The target is a putative HTH-type transcriptional regulator from Archaea, possibly one domain of it: MTSGFLDDKFYEELAEFCKGQANPKRLKILHLLSDGEKTVGEISRMLGIPQANISQHLGYMRRAGVVKARRVGSTVYYSVADSRISEACGLISQVVADRIGITVREKAR

The starting nanobody, numbered sequentially along its chain, is: DVQLQASGGGSVQAGGSLRLSCVASQNIFYYGLVGWYRQVPGSQRERVALIYDDNTAYAGSVEGRFTISRDNAKNSIYLQMNNLKPEDSAVYYCRANNWLAYWGQGTQVTVSS

Computed backbone of the complex, before any changes:
Amino acid sequence: MTSGFLDDKFYEELAEFCKGQANPKRLKILHLLSDGEKTVGEISRMLGIPQANISQHLGYMRRAGVVKARRVGSTVYYSVADSRISEACGLISQVVADRIGITVREKAR
Amino acid sequence: DVQLQASGGGSVQAGGSLRLSCVASQNIFYYGLVGWYRQVPGSQRERVALIYDDNTAYAGSVEGRFTISRDNAKNSIYLQMNNLKPEDSAVYYCRANNWLAYWGQGTQVTVSS
């Protein structure tokens, strides 16, 4: 599967998608959401970051397709748009951990 | 190979206290999402108490009664459970999530009225 199927537009879209999570705060938000959906208030408390700042990051992440929102009454719950995003971040995190000398091991013998 | 060993469960009368401990075989509690979950048969595991960085969050049903703490020098987290109620009866699990999730085996807590 190598016959010239990806063009510059695809790579522009892929780059924009990656930018949606390429920020320390957004990576922490994504990490929390990998554990299940959360409100802005819950994320703000868990990260110690003001709600306005969390909302700004979530807005960007949603436009980039990294997270999705579900409204229940007056409450909005955020989650990872696709579980493969969390899985990819986990793999990249292992590469980073190895490079900087933090040992991360596979579970279960 | 990361192993989590949970202990401290048991039987206690309502109003009593228990302290759960979870020891990791490696230093995996110092960052990421760590905490305690519980499960009653036939239900999904529910979050009880979590630490992310230096911030904590509790389930509403246990807030004010339970306290999570972490001792990175001992690769351990703890759950101090005070004023226990029969509704707190469950199997309690510790978890570490550094994008790779590790679970301890459960420890049974039984609260009788």

All structures and outcomes here are computed predictions, not laboratory measurements.

How does the nanobody fare with Y31L/Y52I/N98H, one substitution in each CDR? It is a poorer predicted binder and cannot be placed reliably on the target. Its Y52 lay against target K28, H31, L32 and L47 and hydrogen-bonded to H31, while Y31 and N98 made little contact. Losing the ring and hydroxyl at 52 is a plausible cause.

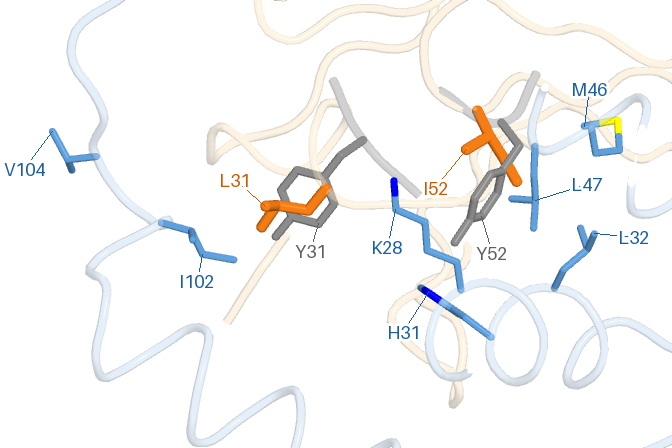
Y52I and Y31L near target H31, L32 and V104, with old side chains gray, new ones orange and target residues blue. Each close-up shows one of several predicted models, with close polar atoms joined by dashes; the text goes by what most predictions agree on, which may be fewer bonds.

What about L50S/Y52K in CDR2 with N97D in CDR3? The variant comes out behind in the prediction, with an uncertain pose. Binder L50 rested on target M46, and N97 made a backbone hydrogen bond to target H31. Serine offers less hydrophobic surface, and lysine could be repelled by target K28.

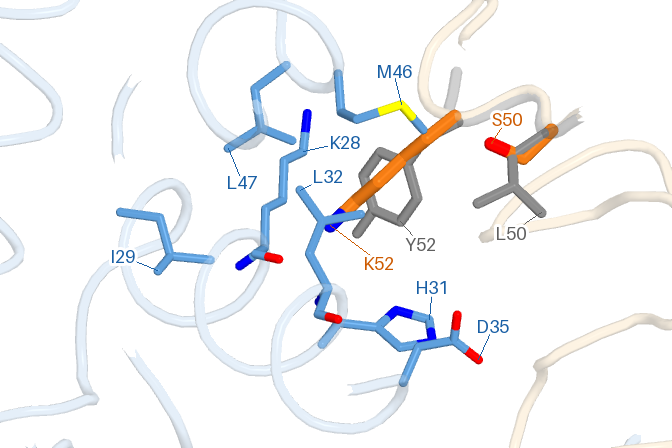
Y52K and L50S laid onto the earlier design's pose, near target K28, L32 and M46.

What does Y30F/Y52D/L100F, spanning the three CDRs, do? The result is expected to be a weaker binder, again without a dependable pose. Binder Y30 and L100 only grazed target I102 and Q94. Aspartate at 52 might pair with target K28, but it would suit the neighboring leucines badly.

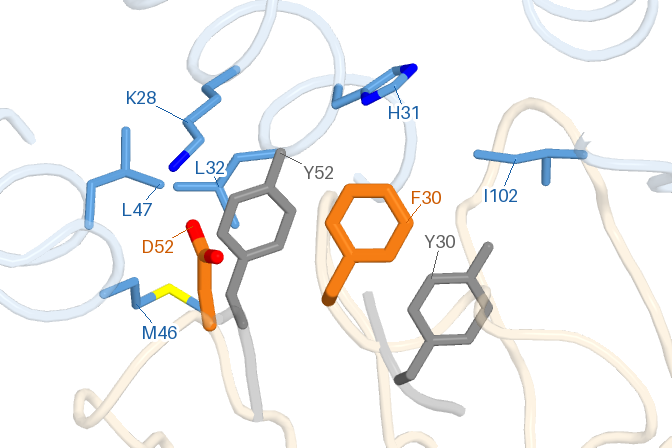
Y52D and Y30F with target K28, L32, L47 and I102.

How does Y30F/T56I/Y102K, also spread across the CDRs, compare? This is a poorer predicted binder with no reliable placement. Binder Y30 merely brushed target I102, and T56 and Y102 had no lasting contact, so the contacts do not explain the result.

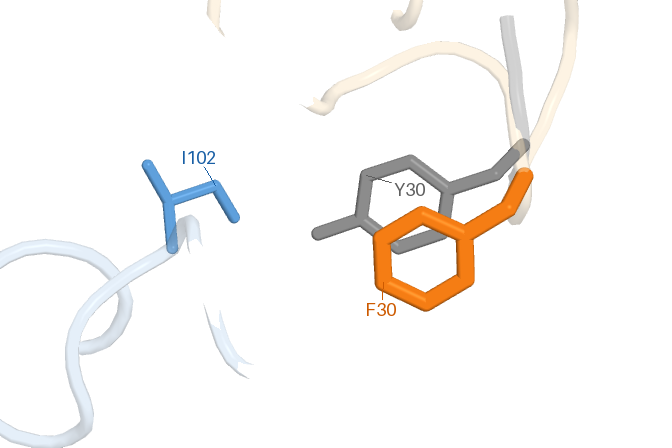
Y30F beside target I102.

What follows from Y30V/V34F in CDR1 with A57I in CDR2? The design comes out far ahead in the prediction and becomes the parent sequence. Binder A57 reached only target M46, whereas I57 also lies along E42 and R45, plausibly covering the nonpolar stretches of their side chains. Binder V30 skims target T103, and position 34 makes no lasting contact either way. Elsewhere, binder Q26 meets target E106 and N97 hydrogen-bonds to D35, while Y52 loses its bond to H31. A57I is the most visible explanation, but it is not tested alone.

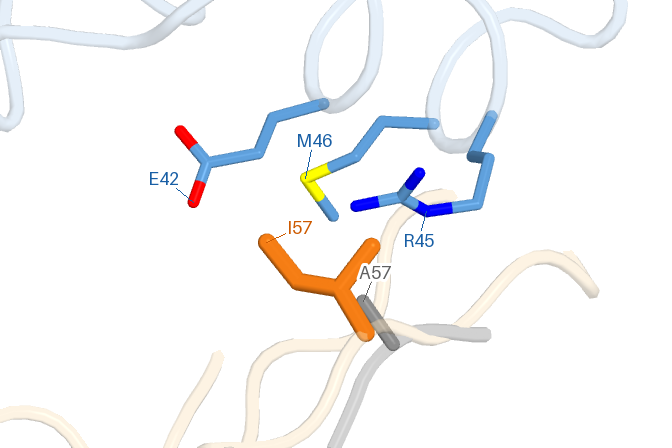
A57I with target E42, R45 and M46.

How does this parent sequence respond to N27Y/L33D in CDR1 with I51V in CDR2? The variant is expected to be a much weaker binder. Binder L33 sat against target L32, D35 and M46, while D33 only grazes H31 and L32, probably disfavored by the hydrophobic surface and the like charge of D35. Binder Y27 and V51 make little or no contact. Binder Y37 also loses its hydrogen bond to target D35, and R47 its salt bridge to E42.

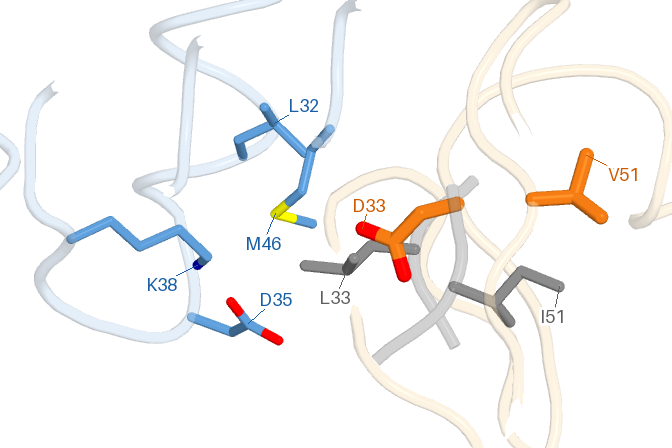
L33D and I51V with target L32, D35 and M46.

What happens with V30K/L50W/N98S, one in each CDR? It falls far behind in the prediction, and its pose is unresolved. Binder V30 and N98 touched the target only lightly, while L50 rested on target M46. Tryptophan may be too bulky there, though the other substitutions could contribute.

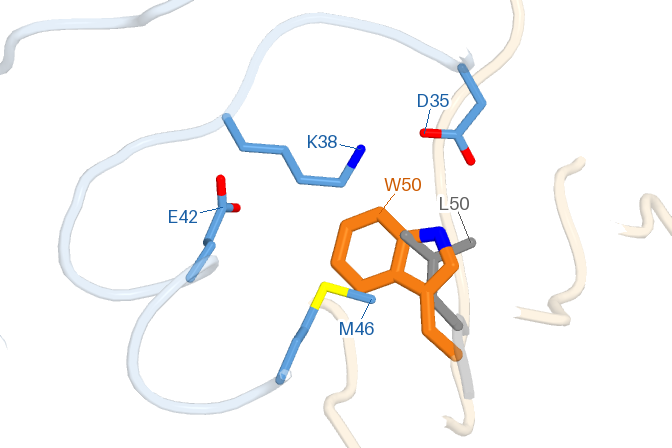
L50W with target D35, E42 and M46.

What is the effect of Y31F in CDR1 with R95K in CDR3? The design is a better predicted binder and is carried forward as the parent sequence. Binder K95 keeps the salt bridge to target D35, while F31 gives up the tyrosine's contact with target V104. The Q26 contact and the N97 hydrogen bond gained earlier disappear, as does a bond from binder W99 to target H31. The contacts do not account for the gain.

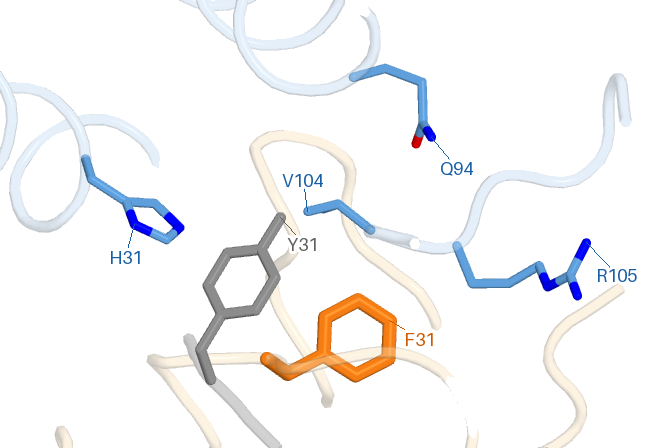
Y31F near target H31, Q94 and V104.

Where does Y52A in CDR2 with K95R/N98Y in CDR3 lead? The variant is expected to be a weaker binder. Binder Y52 covered target L32 and L47, but alanine just brushes M46. Binder R95 keeps the salt bridge to target D35 and adds a bond to its backbone, and Y98 reaches V104. These additions apparently do not make up for the missing ring.

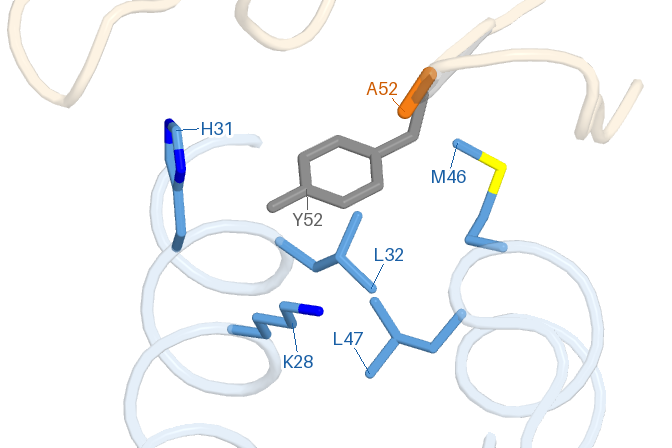
Y52A with target L32, M46 and L47.

And F31Y in CDR1 with I51V/Y52L in CDR2? This is a much poorer predicted binder. Binder L52 contacts target M46 and L47 but leaves L32, while Y31 and V51 touch only lightly. Despite some new hydrogen bonds, binder L33 loses target D35 and I57 loses E42. Hydrophobicity alone may not replace tyrosine's shape, though the reversal at 31 could also matter.

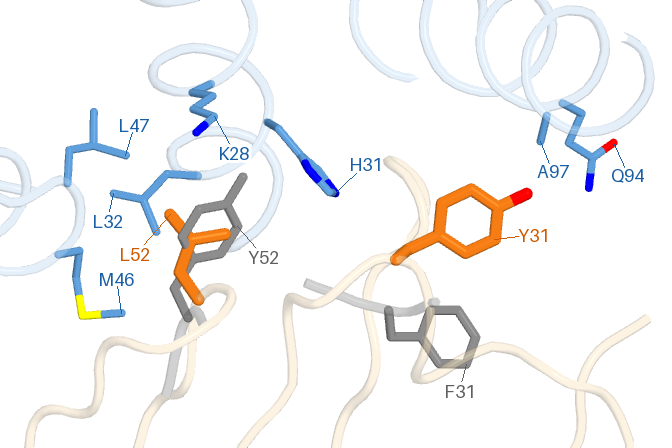
Y52L and F31Y with target L32, M46, L47 and Q94.

What comes of I57R in CDR2 with K95H/W99L in CDR3? The design lands far behind in the prediction, with no trustworthy pose. Binder W99 lay among target L30, H31, S86, C89 and G90 and hydrogen-bonded to S93, a role leucine probably cannot fill. Mostly neutral histidine is a poor replacement in the salt bridge to target D35, and arginine at 57 would approach target R45. Any of these could be responsible.

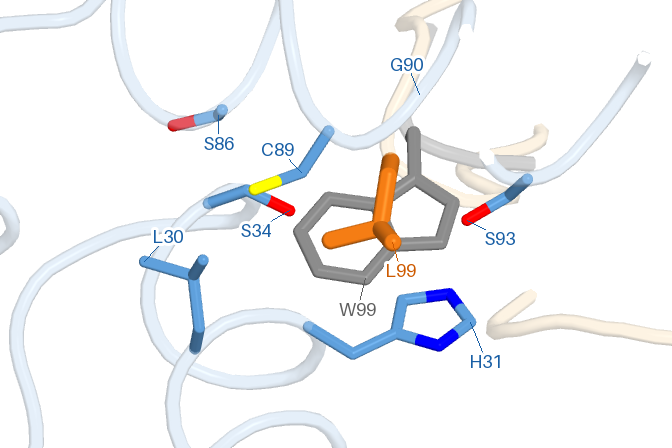
W99L with target L30, H31, C89 and S93.

How does L33I in CDR1 with N55V in CDR2 perform? It is expected to be a weaker binder. Binder I33 keeps target L32 and D35 but trades M46 for H31. Binder V55 touches target R45 and M46 but lacks the asparagine's hydrogen bond to the M46 backbone, and L50 also leaves M46. A looser hold on that methionine may be the cost.

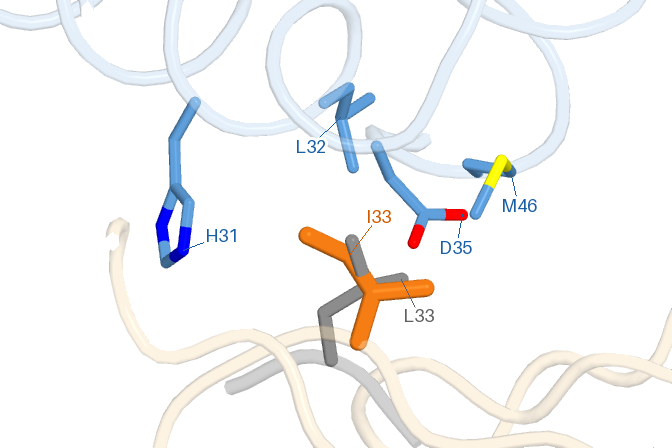
L33I with target H31, L32, D35 and M46.

What if L33I is paired with N97S in CDR3? The variant comes out about level in the prediction, and the parent sequence stays. Binder I33 again trades target M46 for H31. Binder S97 hydrogen-bonds to target D35, where N97 bonded to H31 and S34. Other hydrogen bonds come and go, perhaps canceling out.

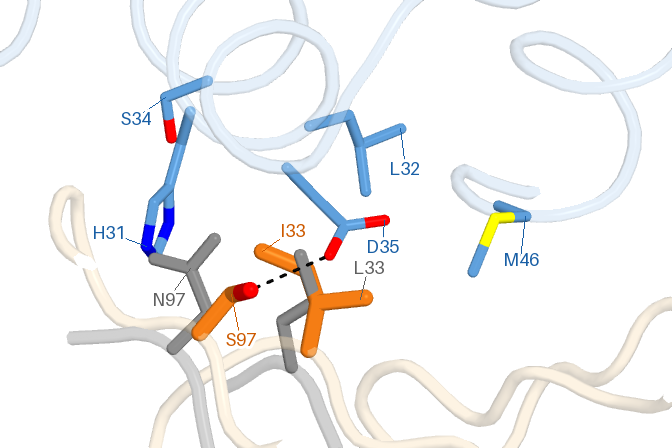
L33I and N97S with target H31, S34 and D35.

What does N98M/W99F do in CDR3? It yields a poorer predicted binder. Binder M98, like the asparagine, only skims the target. Binder F99 retains target L30, H31, C89 and G90 but loses S86 and the hydrogen bonds to H31 and S93. Its smaller ring, with no hydrogen-bond donor, likely fits this site less well.

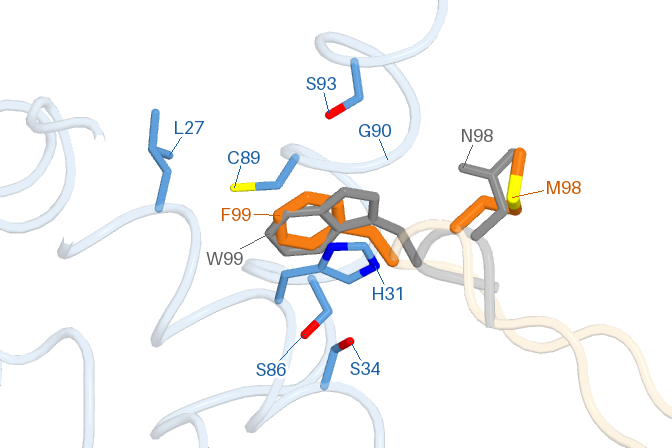
W99F and N98M with target H31, S86, C89 and S93.

How does G32T/L33I/N55V, in CDR1 and CDR2, turn out? It is expected to be a stronger binder and becomes the parent sequence. Since L33I/N55V alone fell behind, G32T makes the difference in this combination. Binder T32 has no lasting target contact, so it may act by restricting a loop that glycine left flexible. Binder I33 now keeps target L32, D35 and M46, and V55 touches R45 and M46. Binder K95 and N98 gain hydrogen bonds to the target's D35 backbone and H31, respectively, though Y37, L50 and Y52 lose contacts.

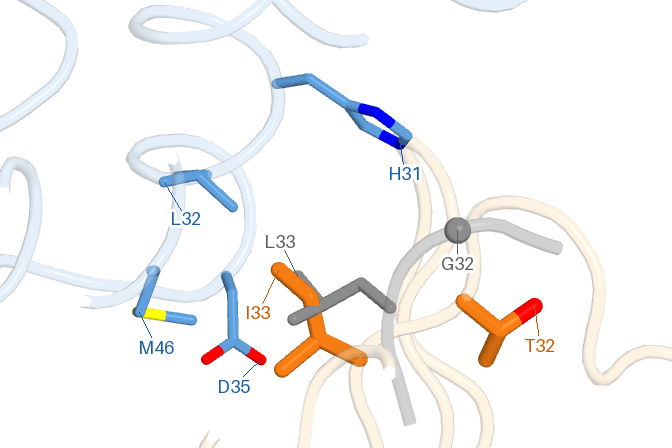
L33I and G32T with target L32, D35 and M46.

What results from W99F/L100I/Y102V in CDR3? The variant is a much poorer predicted binder, and its pose shifts. Binder F99 loses target S34 and S86 and the hydrogen bonds to H31 and S93. Position 100 still touches target E87, and 102 stays out of contact. The newly gained K95 and N98 bonds also vanish. Losing tryptophan is the likeliest cause, though it is not isolated.

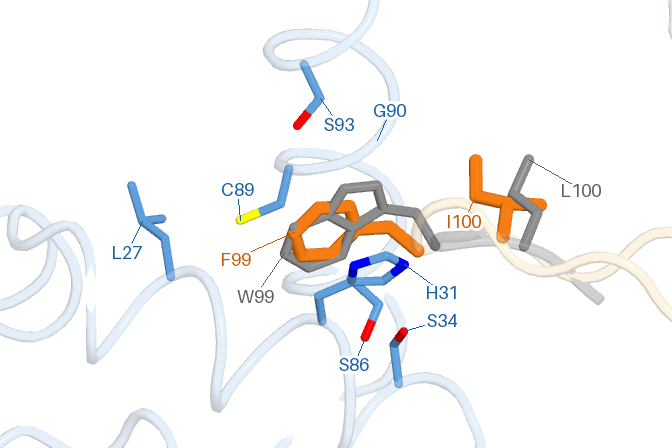
W99F and L100I with target H31, S34, S86 and S93.

The best design carries Y30V/Y31F/G32T/L33I/V34F/N55V/A57I/R95K and comes out far ahead of the start, with a confidently predicted interface: DVQLQASGGGSVQAGGSLRLSCVASQNIFVFTIFGWYRQVPGSQRERVALIYDDVTIYAGSVEGRFTISRDNAKNSIYLQMNNLKPEDSAVYYCKANNWLAYWGQGTQVTVSS

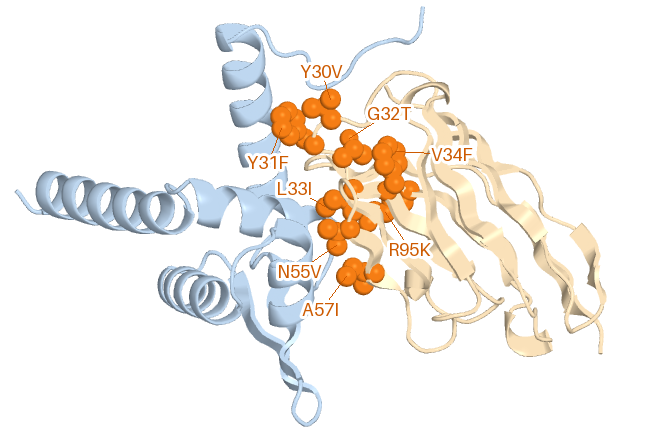
The final complex, with the target pale blue, the binder pale orange and side chains that differ from the start as orange spheres.

The predictions favor tryptophan at binder position 99, set among target L30, H31, C89 and G90 and hydrogen-bonded to S93. They favor nonpolar cover for the target's L32 and M46 surface, supplied by binder I33, Y52, V55 and I57, with the I33/V55 pair helping only alongside T32. Target D35 is best met by a positive side chain at binder 95, lysine in the best design. Polar binder residues complete the interface: N97 and N98 bond to target S34 and H31, framework R47 to E42, and Q26 to R105.

The predictions disfavor designs that replace binder Y52 or W99, put an acid at 33, or swap L50 for serine or tryptophan. Each of those substitutions came with others, so the individual blame remains an inference.